Scientist: The target is a heavy-metal-associated domain-containing protein from an unclassified Caballeronia: MKFYVKEIACGGCAQTVRRAIAQVDDVAQVNVDVASKTVEVESTVSEQMIKDALESAGYSATEVRA

The starting antibody Fv, numbered sequentially along each chain, is: VH: QVQLQESGPGLVKPSETLSLTCTVSGGSISSDDYSWGWIRQPPGKGLEWIGSIDGYGSTNYNPSLKSRVTISVDTSKNQFSLKMNSMTAADTAVYYCAREPFDLGIIGGLPVPGLFDYWGQGTLVTVSS VL: QSALTQPPSVSGAPGQRVAISCTGSSALIGGHNYVHWYQQLPRTAPKLLIYGNSLRASGVPDRFSGSQSGTSASLVITGLQPEDEADYFCQSIDHDLAAYVFGTGTKVTVL

Predicted starting complex, target first:
């Protein structure tokens, strides 16, 4: 899964995003690129659950298609 | 308690590469609670962020410097480093390393991001023939 | 090119109040864009003073306070003391560039 998250702008933002995802899947593999504001997630949890977790932390996520 | 110390050459020739190291003591550089930044200050001027690296090795650079800058981490030595290519006289500055905490304070239930709570003492780098 | 603009200098007598403004675009100040403040004593590294617009760092006296309104932030020093003579920098994040931006700096002189 890949998301664009416009509110990501620094390391603290990136870590808040990682922790929000860990709340719904603590074994997810998460890569955050602050400069491009992109989040890659490998998880068995649904895309909608990831988006909802990010929204609850203040980070609106838009799905990025290939 | 945490301390940051810059080290490296104080003099660099024009067109050559600057290489600086920040040694972290009193805490782990690989902690997921922090990221680590380089900031510089030309003599008598203001502060300019160069770039940052987190405990996952993810980097973010000042767009104006990105083409010349590489930041890396060495977890075995508890250090992170700055390389800056193609140095010119305009790059003469005091270079600082600094720590970004992720949980220093909370506003509206969320951590406050984007600040530096501990700084090294700085090292002057002069670019001169 | 994003800029946080501060007055070059302010001054006051001991015991007085001084205020330092930090002005920028809506990309730099307001909403999600917190302003942080650093004190830099002569020939020393910057030290975190205020973060999140108004939160004092550990050990910072309550005579230092910060606020934000619109696209402007302010650092206020009440009861000005000789040891407050320093340079002061605001700082925020340019959320479009994902870049840390420091203000132009203000020298506080104690008369």
């Amino acid at each position: 899964m890949k998301f664009y998250v416009k509110e990501i702008a620094c390391g603290g933002c990136a870590q808040t995003v990682r922790r929000a995802i860990a709340q719904v899947d603590d074994v997810a593999q998460v890569n955050v690129d602050v400069a491009s504001k992109t989040v890659e997630v490998e998880s068995t949890v649904s895309e909608q659950m990831i988006k909802d977790a990010l929204e609850s932390a203040g980070y609106s996520a838009t799905e990025v298609r290939a | 308690q945490v301390q940051l110390q810059e080290s490296g050459p104080g003099l660099v020739k024009p067109s050559e590469t600057l290489s600086l190291t920040c040694t972290v003591s009193g805490g782990s550089i690989s902690s997921d609670d922090y990221s680590w930044g380089w900031i510089r200050q030309p003599p008598g001027k203001g502060l300019e962020w160069i770039g940052s690296i987190d405990g996952y090795g993810s980097t973010n650079y000042n767009p104006s410097l990105k083409s010349r800058v590489t930041i890396s981490v060495d977890t075995s030595k508890n250090q992170f480093s700055l390389k800056m290519n193609s140095m010119t006289a305009a790059d003469t500055a005091v270079y600082y390393c600094a720590r970004e905490p992720f949980d220093l304070g909370i506003i509206g239930g969320l951590p406050v991001p984007g600040l530096f709570d501990y700084w090294g003492q700085g090292t002057l780098v002069t670019v001169s023939s | 090119q994003s800029a946080l603009t501060q007055p070059p200098s302010v001054s006051g007598a001991p015991g007085q109040r001084v205020a330092i403004s930090c002005t920028g675009s809506s990309a730099l100040i307001g909403g999600h864009n917190y302003v942080h403040w650093y004190q830099q004593l002569p020939r020393t590294a910057p030290k975190l003073l205020i973060y999140g617009n108004s939160l004092r760092a550990s050990g910072v006296p309550d005579r230092f306070s910060g606020s934000q309104s619109g696209t402007s932030a302010s650092l206020v020093i009440t009861g000005l003391q000789p040891e407050d003579e320093a340079d002061y920098f605001c700082q925020s994040i340019d959320h479009d560039l994902a870049a840390y931006v420091f203000g132009t700096g203000t020298k506080v002189t104690v008369l």

All structures and binding effects here are computed rather than measured, and may be mistaken.

The first step combines H:D33E, H:E100Q and L:A98D. H:D33 forms a salt bridge with target R19, H:E100 hydrogen-bonds to target G12's backbone, and L:A98 rests against target A9 and V34. Is the variant expected to keep, gain or lose binding?

Colleague: Likely to lose a great deal, and no reliable complex emerges. A carboxylate beside nonpolar A9 and V34 may be costly, though any of these mutations could be responsible. The starting design stays.

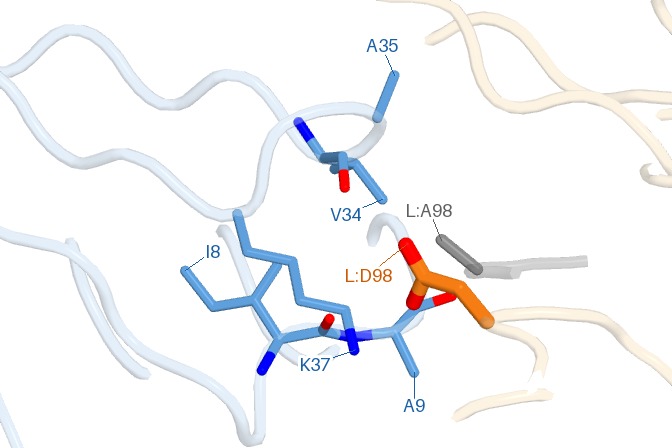
L:A98D near target A9 and V34, with the old side chain gray, the new one orange and target residues blue. Throughout, dashed lines are the polar contacts of just the one model drawn; a bond that most other predictions lack is treated as absent in the text.

Scientist: Next come H:F102H and L:H95I. H:F102 lies against target G11, G12 and Q15, while L:H95 contacts target A9 and hydrogen-bonds through its backbone to target K37. What is the predicted impact?

Colleague: Predicted binding strength increases, making this the current lead. H:H102 covers the same patch, and L:I95 keeps the backbone bond while shifting to target E7. A more polar ring may suit the exposed glycine backbone, but hydrogen bonds to target Q15 and V32 disappear elsewhere, so the contacts don't readily explain the gain.

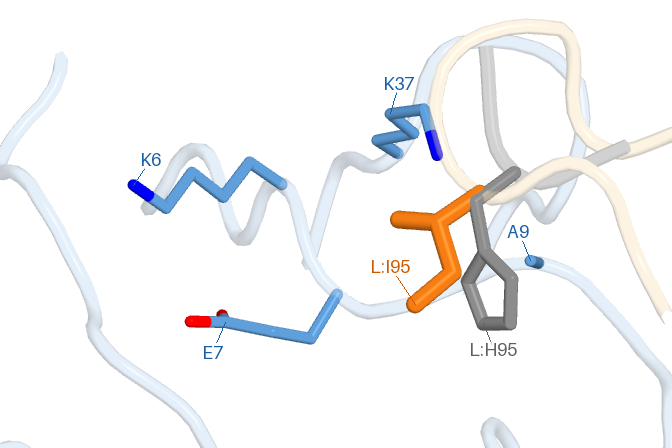
L:H95I beside target E7, A9 and K37.

Scientist: Take H:Y56Q, H:H102T, H:D103Q and L:I95K. H:Y56 leans on target R18, H:D103 grazes target R19, and the other two sit as just described. Is this worth pursuing?

Colleague: No, it is predicted to bind far worse. H:Q56 hardly reaches R18, H:T102 loses G11, and L:K95 loses E7. H:Q103 settles against R19 and hydrogen bonds appear elsewhere, but these apparently cannot replace the lost surface, including both rings.

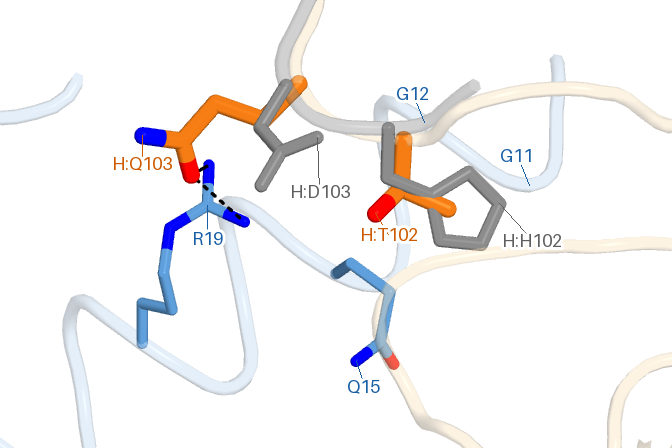
H:H102T and H:D103Q with target G11, G12, Q15 and R19.

Scientist: What about H:S58I with H:H102N? H:S58 skims target V32 through V34, and H:H102 covers target G11, G12 and Q15. Does the modelled fit improve?

Colleague: No, predicted binding worsens sharply. H:I58 makes only glancing contact. H:N102 loses G11, as threonine does, and neighboring CDR-H3 contacts with target G12, C13 and A57 go too. Position 102 may need a ring to span this patch, though neither replacement is tested alone.

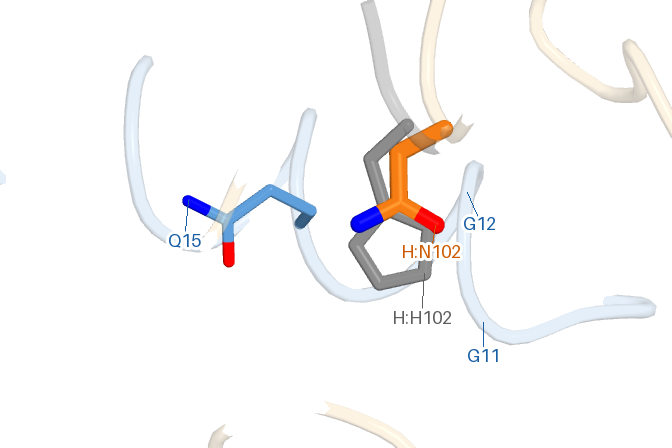
H:H102N facing target G11, G12 and Q15.

Scientist: Consider H:L110I, H:P113Q, L:D96K and L:A98G. H:L110 contacts target A57, and H:P113 sits against target C10, G12 and C13. L:D96 brushes target K37, and L:A98 meets target A9. What happens to predicted affinity?

Colleague: It falls steeply, with no trustworthy binding arrangement. Glycine and glutamine could loosen both CDR3 loops, and lysine brings positive charge near K37, but these are guesses.

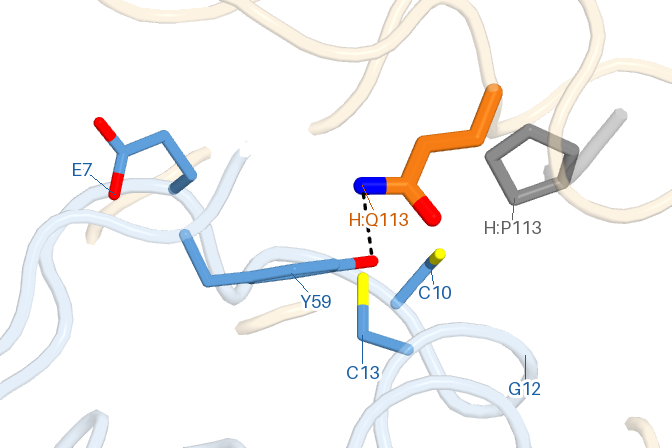
H:P113Q near target C10, G12 and C13.

Scientist: Now H:N60T, H:G114Q, L:D96E and L:A98L. H:N60 rests on target V34 and L:A98 on target A9, while H:G114 and L:D96 lightly touch target C10 and K37, respectively. Is the prediction gain, loss or neutral?

Colleague: A large loss, and the binder cannot be placed with confidence. Replacing glycine and alanine with bulkier residues may crowd the target's A9–C10 loop.

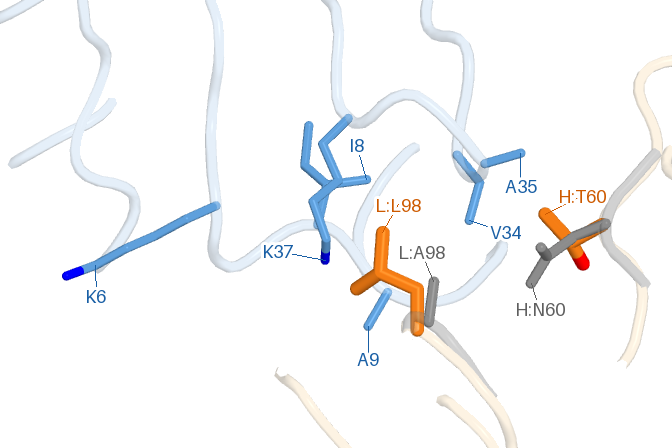
L:A98L and H:N60T near target A9, V34 and A35, with the variant laid onto the earlier design's pose.

Scientist: Another step brings H:D32S, H:L110R, H:P113H and L:A98P. H:D32 now only grazes target Q15. H:L110 contacts target A57, H:P113 target C10, G12 and C13, and L:A98 target A9. Should binding hold, rise or fall?

Colleague: It is likely to rise, and all four mutations join the current lead. L:P98 reaches target V34 and A35 as well as A9, and H:H113 preserves proline's contacts. H:S32 and H:R110 touch only lightly, and H:E100 loses its hydrogen bond. A compact, rigid proline plausibly suits that nonpolar patch, although its share is not isolated.

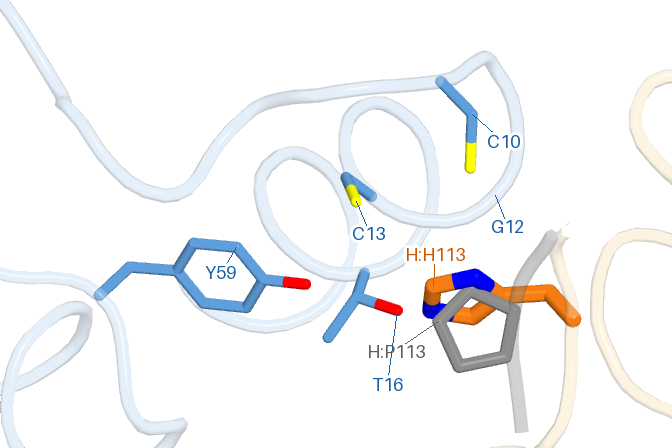
H:P113H against target C10, G12 and C13.

Scientist: Then H:Y56H, H:S58R, L:I95Y and L:D96E. H:Y56 lies against target R18, and H:S58 skims target V32 through V34. L:I95's backbone bonds to target K37, and L:D96 brushes target K6 and K37. How does computed binding strength respond?

Colleague: It decreases. L:Y95 adds contact with target E7 and A9, but H:H56 loses steady contact and H:R58 presses its positive charge against R18. Repulsion and the missing tyrosine at H:56 probably outweigh the added surface.

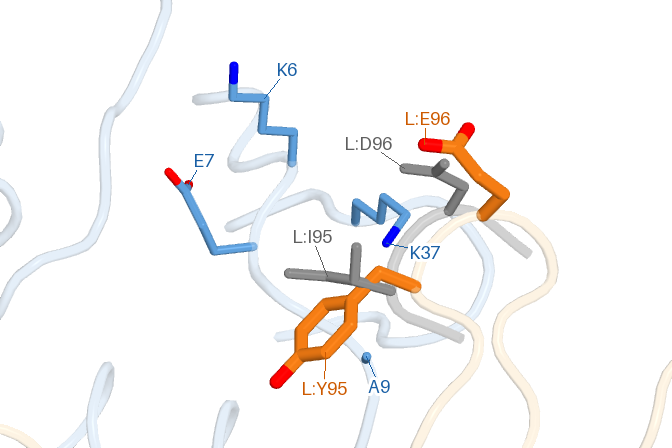
L:I95Y and L:D96E with target K6, E7, A9 and K37.

Scientist: None of the residues replaced by H:G55S, L:I29S and L:G31R has a steady target contact. Is this variant worth pursuing?

Colleague: Yes, it is predicted to bind better and becomes the current lead. L:R31 forms salt bridges with target E7 and E55, rests against target G58 and hydrogen-bonds to its backbone. Neighboring L:H32 also bonds to that backbone and contacts G58 and target Y59. Neither serine engages the target, so arginine reaching the acidic patch is the likeliest explanation, although the serines could shape their loops.

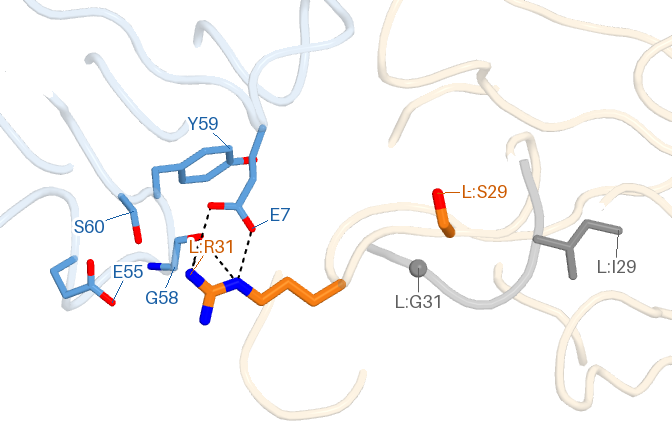
L:G31R and L:I29S near target E7, E55 and G58, with the old binder laid onto the new pose.

Scientist: Next are H:S35D, H:N60K, L:D96V and L:P98G. H:S35 grazes target G11, and L:D96 target K6 and K37. H:N60 and L:P98 share target V34 and A35, with the proline also on target A9. Is complementarity expected to improve?

Colleague: No, predicted binding is much worse, without a dependable complex. Glycine removes the proline ring and lysine brings charge to the same nonpolar patch, either of which could hurt.

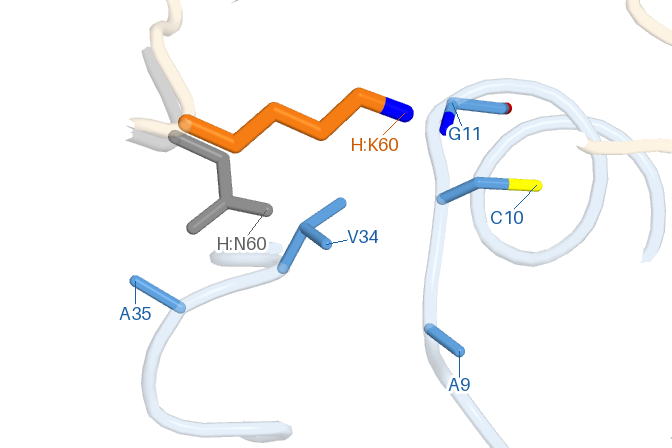
H:N60K near target V34 and A35, with the variant laid onto the earlier design's pose.

Scientist: Take H:S32Y, H:D54N, L:L97V and L:Y100D. H:D54 has a salt bridge with target R18, while H:S32, L:L97 and L:Y100 just brush target Q15, A35 and C10, respectively. What does this do to modelled affinity?

Colleague: It lowers it. H:Y32 and L:V97 remain peripheral, H:N54 and L:D100 make no steady contact, and H:D33's bridge to target R19 also vanishes. Asparagine has aspartate's shape without its charge, so lost pairing with the target's arginines is a plausible cause.

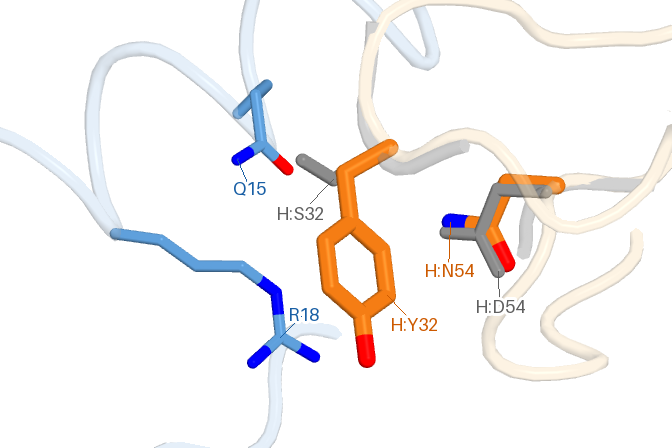
H:S32Y and H:D54N with target Q15 and R18.

Scientist: H:Y56R and L:D96Y replace the ring against target R18 and the aspartate skimming target K6 and K37. How would you label the predicted effect?

Colleague: A large loss. H:R56 puts like charge beside R18, L:Y96 has no lasting contact, and the hold on target V34 and A35 thins. Every variant replacing H:Y56 fares worse, suggesting that its broad aromatic face suits R18, though other mutations always accompany the change.

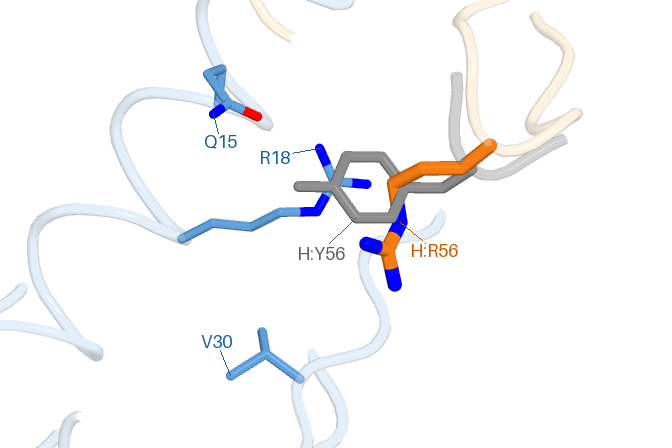
H:Y56R beside target Q15, R18 and V30.

Scientist: Consider H:S32Y, H:D54Y and L:P98L. H:S32 grazes target Q15, H:D54 pairs with target R18, and L:P98 nestles against target A9, V34 and A35. Do you expect binding to be kept, gained or lost?

Colleague: Likely lost, by a wide margin, with no credible arrangement. Tyrosine cannot make aspartate's salt bridge, and leucine may be too bulky at L:98, consistent with its earlier appearance there.

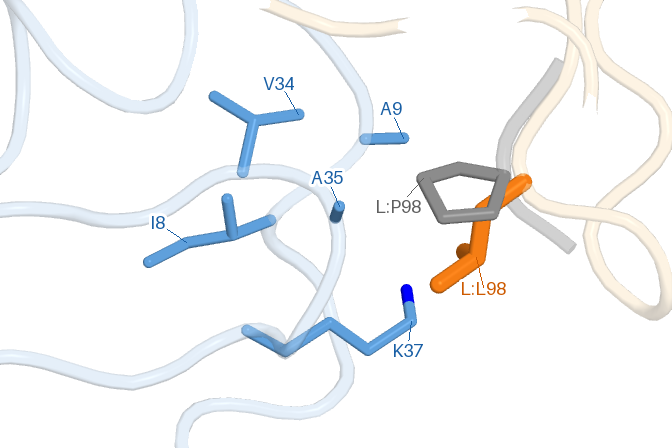
L:P98L near target A9, V34 and A35, with the variant laid onto the earlier design's pose.

Scientist: Now H:S32V, H:H113L, L:L97R and L:P98A. H:H113 covers target C10, G12 and C13, and L:P98 target A9, V34 and A35. H:S32 and L:L97 lightly touch target Q15 and A35, respectively. What is the computed impact?

Colleague: Predicted binding strength decreases. H:L113 loses C10, L:A98 keeps only A9, L:R97 drifts out of contact, and H:V32 stays marginal. The bridges to target R18 and R19 also break. New light-chain contacts with target E7 apparently cannot compensate.

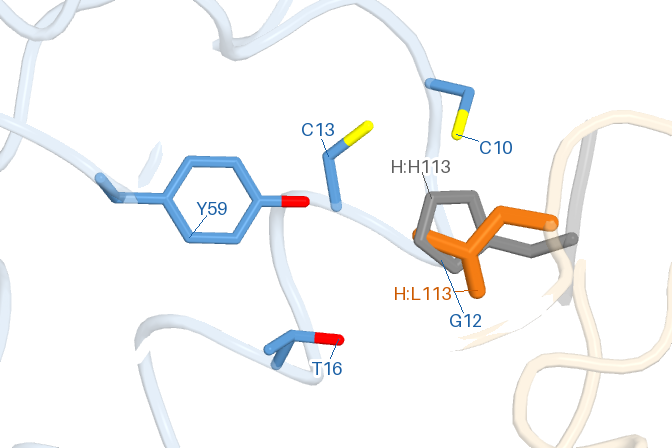
H:H113L near target C10, G12 and C13.

Scientist: What of H:S35N with L:H32Y? H:S35 skims target G11, while L:H32 lies against target E7, G58 and Y59 and hydrogen-bonds to G58's backbone. Is it worth pursuing?

Colleague: No, it is expected to bind far worse. L:Y32 merely grazes G58, and H:N35 only brushes target G11 and G12. Elsewhere, the bridge to target R18 and contacts with target A35 and G11 disappear. Tyrosine probably cannot reproduce histidine's hydrogen-bond geometry, and asparagine may disturb nearby loops.

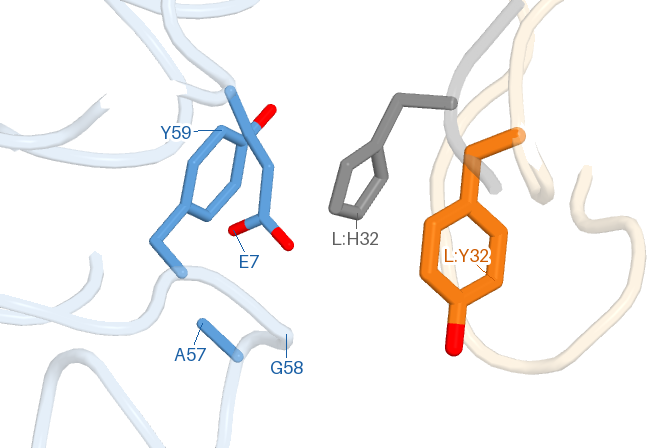
L:H32Y beside target E7, G58 and Y59.

Scientist: Which design comes out best overall?

Colleague: The lead from step nine, predicted to bind far better than the start, with a confidently modelled interface. It carries H:D32S, H:G55S, H:F102H, H:L110R, H:P113H, L:I29S, L:G31R, L:H95I and L:A98P: VH: QVQLQESGPGLVKPSETLSLTCTVSGGSISSSDYSWGWIRQPPGKGLEWIGSIDSYGSTNYNPSLKSRVTISVDTSKNQFSLKMNSMTAADTAVYYCAREPHDLGIIGGRPVHGLFDYWGQGTLVTVSS VL: QSALTQPPSVSGAPGQRVAISCTGSSALSGRHNYVHWYQQLPRTAPKLLIYGNSLRASGVPDRFSGSQSGTSASLVITGLQPEDEADYFCQSIDIDLPAYVFGTGTKVTVL

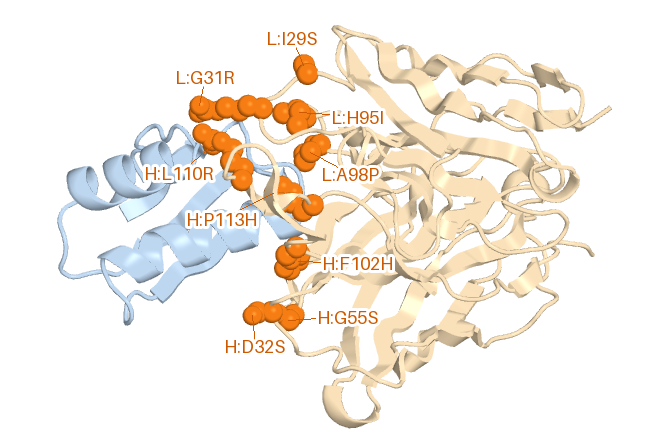
The final complex, with the target pale blue, the binder pale orange and side chains differing from the start as orange spheres.

Scientist: So what does this target want from a binder?

Colleague: The predictions favor matching charges on either side of a close-fitting center. Aspartates at H:33 and H:54 pair with target R19 and R18, with tyrosine at H:56 against R18. Arginine at L:31 meets target E7 and E55, while histidine at L:32 bonds to target G58's backbone.

Between them, histidines at H:102 and H:113 cover target C10 through C13 and Q15, supported by L:I93. Compact L:P98 and neutral H:N60 fit the patch formed by target A9, V34 and A35. Hydrogen bonds involving backbone join L:I95, H:S58 and H:R110 to target K37, V32 and A57, respectively.

The predictions disfavor positive charge near target R18, removing the H:54 carboxylate, small ringless residues at H:102, tyrosine at L:32, and glycine, leucine or aspartate at L:98. Since every step combines mutations, each single-position preference remains an inference.